# Side-chain substitutions in a minibinder for molybdopterin oxidoreductase

The target is a molybdopterin oxidoreductase from the Terrabacteria group, or possibly one domain of it.

Target sequence: MSTRILTCIVCPRSCRITVEDGGAEITGYGCRRGLKYAEQEIREPRRMLTTTVTVRGGILPRLPVVSSADIPRRLFPACLAELARVVVDAPVAYGQVIVKDIAGTGVDIVAARELAEKVG

Starting binder: SDEERLEFFEKELETIEDVGFKNKKLIKLFKKAIKEMRKNGFSIEKEIEFYALAEKFQEEYLAEQ

In silico complex, binder last:
Amino acid sequence: MSTRILTCIVCPRSCRITVEDGGAEITGYGCRRGLKYAEQEIREPRRMLTTTVTVRGGILPRLPVVSSADIPRRLFPACLAELARVVVDAPVAYGQVIVKDIAGTGVDIVAARELAEKVG
Amino acid sequence: SDEERLEFFEKELETIEDVGFKNKKLIKLFKKAIKEMRKNGFSIEKEIEFYALAEKFQEEYLAEQ
């Protein structure tokens, strides 16, 4: 159950193309070239990014994180490089935004679990 | 919650494989850890061991870039 908005770059009209459920429905294109553009964009493999980042002061040394939406797999290396620089201070709330707009994708990286501060 | 954490570990391994990580020995260690947790149960000690592997992945993957 997903909706993705694309801005068509084929002509100056810049049609807003709505893509539903990974391409099951594509609407809003103004021409056949716009439809083809949308189809090419959605054929790029996209997945939720699932990884960990460094935690300081927590009951665990790493925080599970996940992307807020699917990200093109070709961008995973850039995302992982950015996340490798991240250090989060415990405590962490479930769903806390850890990185906004990862790798310029418009997608956030959020905590996949809560993580308590270590006492002692 | 244990099943959710284990599913997370499996998805993290999918991400590691998706980026073409080259250290096949470390990938086998991830798989072994997940198999052991599924077979013998989950524990905090095993979770910490998995995160040690994840930290090693992060270090080695950056070095590959």

All structures and changes in binding described here come from prediction, not measurement.

Step 1. The starting binder receives F8->L and I44->K. In its first helix, F8 lies against target T50, T51, T52, P64, V65 and A112; in its third, I44 grazes target L60. The result is a predicted gain and becomes the parent sequence. L8 keeps target P64 and A112, while K44 makes no lasting contact. A smaller hydrophobic side chain may fit position 8 more comfortably, though either substitution could be responsible.

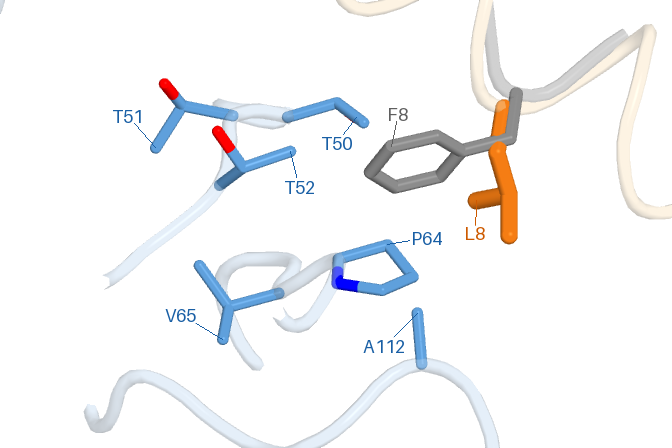
F8->L beside target T50, T51, T52, P64, V65 and A112, with the old side chain gray, the new one orange and target residues blue. In every panel, a dashed line is a polar contact in that particular model; the text follows the consensus of the predictions, so the two can differ.

Step 2. Y51->R and Q58->E alter the third helix, where Y51 rests on target T52, L60 and R62, and Q58 on target A84. The variant scores far below the parent sequence, which is kept. The binder docks differently, with R51 free of the target and E58 brushing target R113. Trading an aromatic ring for a positive charge near target R62 plausibly disrupts the packing.

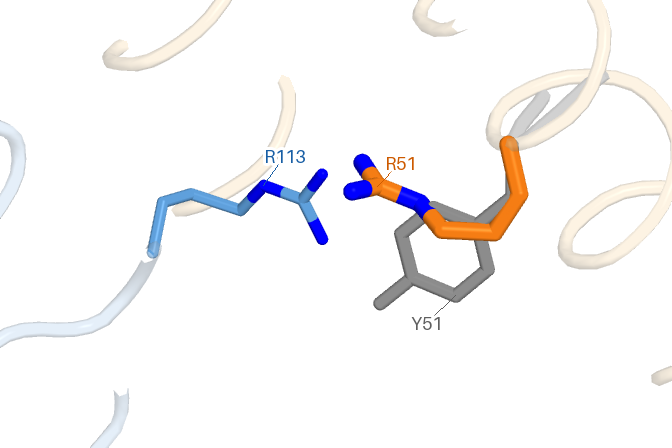
Y51->R, shown with target R113.

Step 3. E12->R replaces a first-helix contact with target T51, while Y51->F removes the hydroxyl from the ring lying on target T52, L60 and R62. The pair is predicted to be severely damaging and is dropped. No reliable binding mode emerges. Charge reversal on an arginine-rich target surface is a likely cause, but the hydroxyl may also matter.

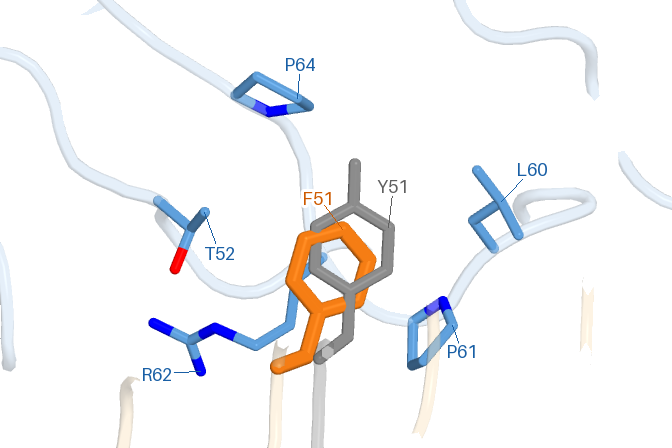
Y51->F beside target T52, L60, P61, R62 and P64.

Step 4. D18->Y and V19->W enlarge two first-helix neighbours. D18 forms salt bridges with target R47 and R73, and V19 sits against target F76 and L80. A large predicted loss leaves the parent sequence in place. The binder can no longer be placed with confidence, perhaps because tyrosine cannot balance the arginines and tryptophan crowds a site that accommodates valine.

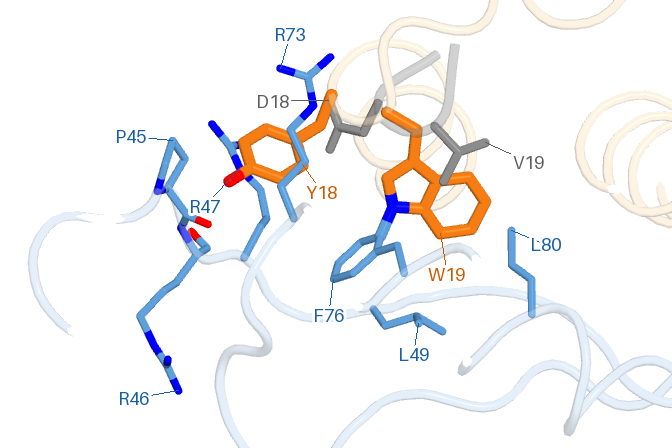
D18->Y and V19->W near target R47, R73, F76 and L80.

Step 5. E12->P is paired with A54->L. E12 touches target T51, and third-helix A54 only just reaches target T52 and R62. The variant is expected to be a weaker binder and is set aside. P12 still meets target T51, L54 meets target T52, and binder Q58 gains a hydrogen bond to target R62, but binder E47 loses target L60 and its salt bridge to R113. Proline may distort the helix, or leucine may shift the fit.

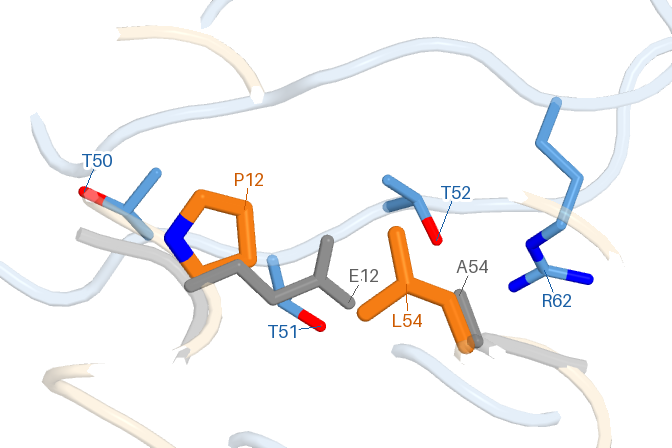
E12->P and A54->L beside target T50, T51, T52 and R62.

Step 6. E14->A and D18->N neutralize two first-helix acids, both paired with target R47, and D18 with target R73 as well. This variant scores far below the parent sequence and is discarded. Its placement on the target is uncertain. Asparagine nearly preserves the shape of aspartate, which suggests that charge matters at one or both positions.

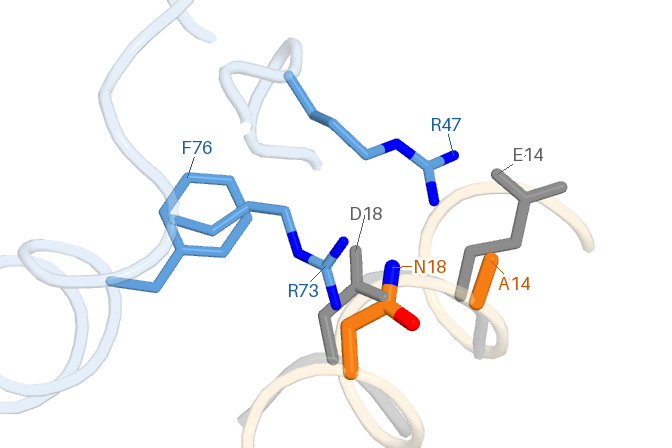
D18->N and E14->A near target R47, R73 and F76.

Step 7. R5->W replaces a first-helix positive charge close to target R113, and Q65->V changes the terminal residue, which skims target P77. The outcome is a predicted loss, so the parent sequence stands. W5 lies against target R113, V65 has no stable partner, and binder E47 loses target L60. Any relief from repulsion may be outweighed by tryptophan's bulk or by the terminal substitution.

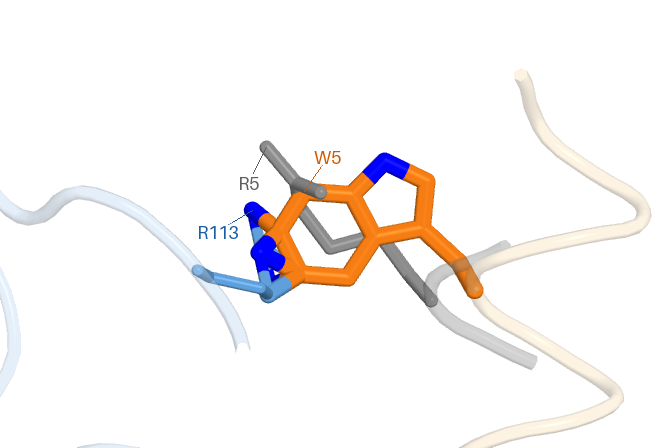
R5->W beside target R113.

Step 8. D18->P removes the acid bridging target R47 and R73, while I48->V shortens a third-helix residue in marginal contact with target L60. The variant is expected to be a much weaker binder and is not retained. No dependable docking is found. Proline both removes the charge and interrupts helical hydrogen bonding, making it the likelier cause.

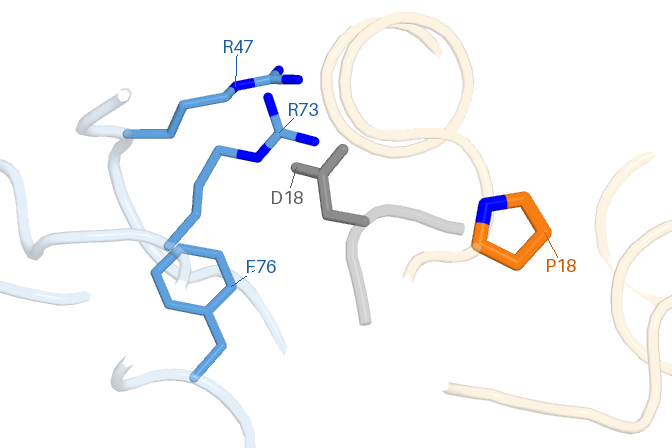
D18->P near target R47, R73 and F76.

Step 9. A54->K and Y61->R add positive charges to the third helix. A54 lightly touches target T52 and R62, and Y61 covers target P77 and L80. Together they are predicted to be highly damaging, and neither is kept. The position of the binder becomes uncertain. Lysine may be repelled by target R62, and arginine is probably a poor replacement for a ring on a nonpolar patch.

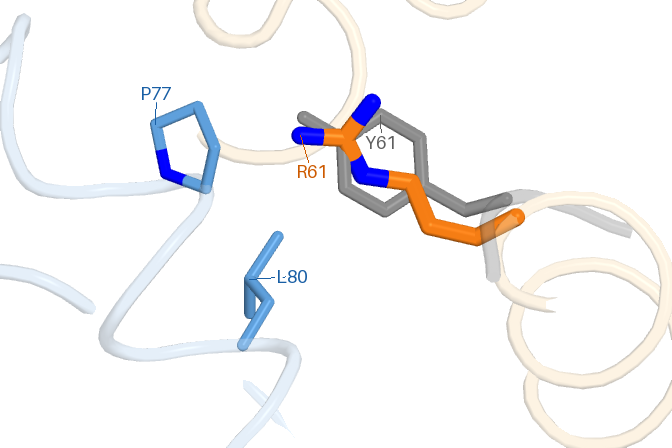
Y61->R beside target P77 and L80.

Step 10. E12->D shortens the side chain touching target T51, and E14->R reverses the charge paired with target R47. The predicted loss is large, and the parent sequence is unchanged. No convincing complex results. Repulsion between binder R14 and target R47 is a natural explanation, although aspartate may also lack the necessary reach.

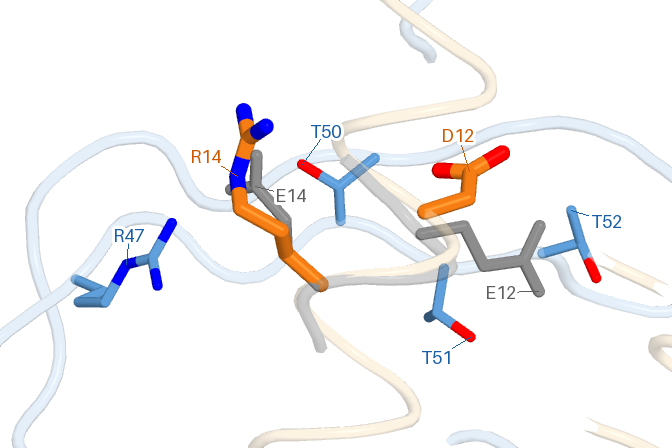
E12->D and E14->R near target R47, T50, T51 and T52.

Step 11. T15->N and E47->R affect the first and third helices. T15 hydrogen-bonds to the backbone of target T50 and touches target F76; E47 contacts target L60 and forms a salt bridge with target R113. The variant scores far below the parent sequence and is abandoned. The binder relocates, bringing N15 to target I59, E114 and A116, and its own R47 to target V119. Losing both polar anchors probably makes the original arrangement unfavorable.

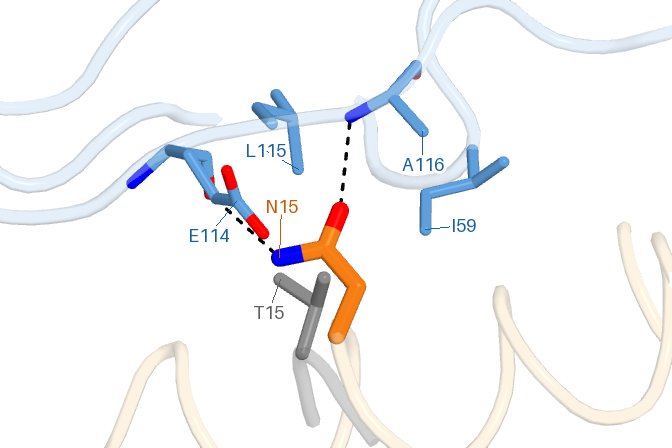
T15->N, shown with target I59, E114, L115 and A116.

Step 12. S1->D changes a residue with no persistent target contact, and R5->I replaces the positive charge near target R113. The pair is predicted to be advantageous and is adopted as the parent sequence. D1 stays free, while I5 rests against target R113. Binder E12 gains a hydrogen bond to target T51, and binder Y51 reaches target P61. Isoleucine likely removes repulsion without tryptophan's bulk, though the added acid may also help.

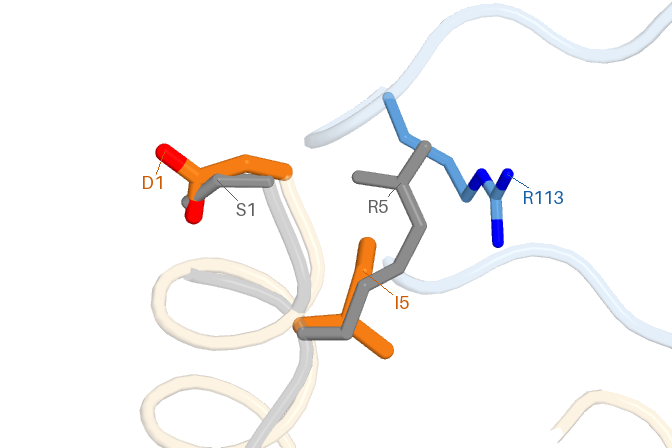
R5->I and S1->D, shown with target R113.

Step 13. F50->Y and L62->V both fall in the third helix, where F50 has no regular target partner and L62 contacts target A84. The variant scores above the parent sequence and replaces it. Y50 remains unengaged, and V62 only grazes target A84. Binder E12 gives up target T50 but gains hydrogen bonds to target T52, including its backbone, while binder Y51 loses target P64. The substituted residues' own contacts do not explain the gain, which may reflect a small shift in seating.

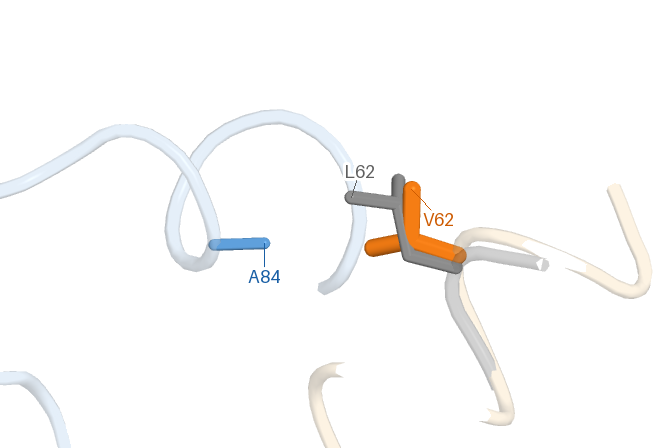
L62->V beside target A84.

Step 14. F57->I replaces a third-helix ring lying on target L80, and Q65->R alters the terminal residue that brushes target P77. A much weaker binder is expected, so the parent sequence is retained. The docking is no longer well defined. Isoleucine may be too short to cover target L80, although the new positive charge could contribute.

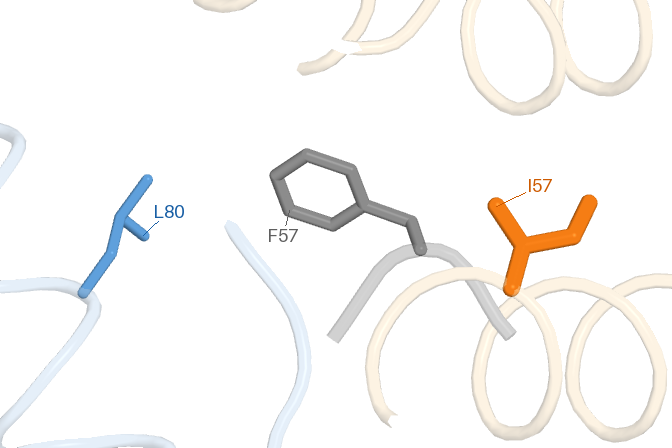
F57->I beside target L80.

Step 15. I5->L changes the residue against target R113, and Y61->R again replaces the ring over target P77 and L80. The pair gives a predicted loss and is not carried forward. L5 keeps its partner, but R61 leaves target L80 and scarcely reaches P77. Binder L8 and A54 pick up contacts, while binder E47 loses its salt bridge and binder Y51 loses target T52. Because both variants containing Y61->R fall short, lost aromatic packing is the likelier cause.

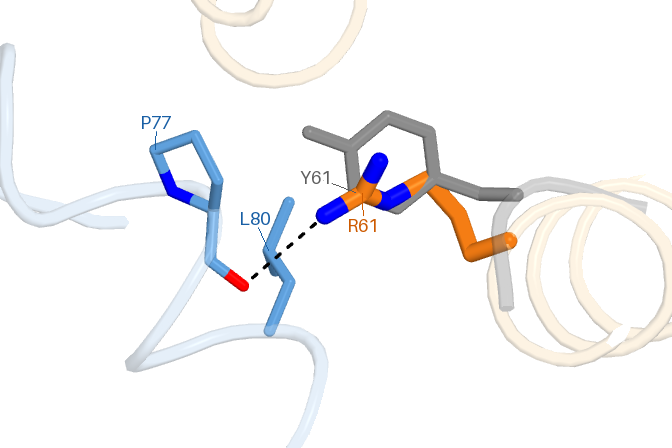
Y61->R beside target P77 and L80.

Step 16. E12->Y and Q58->Y introduce two rings. E12 hydrogen-bonds to target T51 and T52, and Q58 touches target A84. The variant scores below the parent sequence, which stays. Y12 lies along target T50, T51 and T52 without hydrogen bonding. Y58 instead bonds to target T51 and the T52 backbone, and contacts target R62, L80 and A84. These additions apparently fail to compensate for glutamate's charge and geometry.

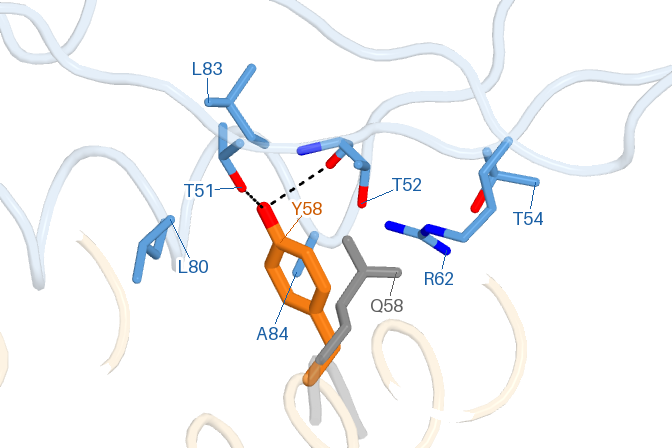
Q58->Y beside target T51, T52, T54, R62, L80, L83 and A84.

The best design comes from step 13 and carries S1->D, R5->I, F8->L, I44->K, F50->Y and L62->V. It scores far above the starting binder, and its interface is predicted with confidence.

Final binder: DDEEILELFEKELETIEDVGFKNKKLIKLFKKAIKEMRKNGFSKEKEIEYYALAEKFQEEYVAEQ

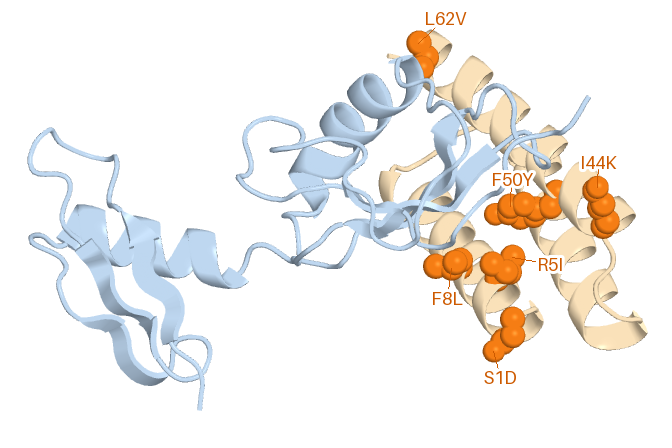
The final complex, with the target pale blue, the binder pale orange and side chains that differ from the start as orange spheres.

The predictions favor acidic side chains facing this target's arginines: binder D18 at target R47 and R73, and binder E47 at target R113, with binder E14 also worth preserving. Along the target's T50–T52 strand, they favor hydrogen bonds from binder E12 and T15.

Around these polar anchors, the preferred packing uses medium-sized aliphatic residues on the first helix: binder I5 against target R113, binder L8 against target P64 and A112, and binder V19 against target F76, P77 and L80. The third helix supplies rings, with binder Y51 over target T52 and L60–R62, binder F57 on target L80, and binder Y61 on target P77 and L80.

The predictions argue against new positive charges near the target's arginines, prolines in the first helix, tryptophan at binder positions 5 and 19, and replacing the contacting rings of the third helix. Because every substitution has a partner, these individual preferences remain inferences.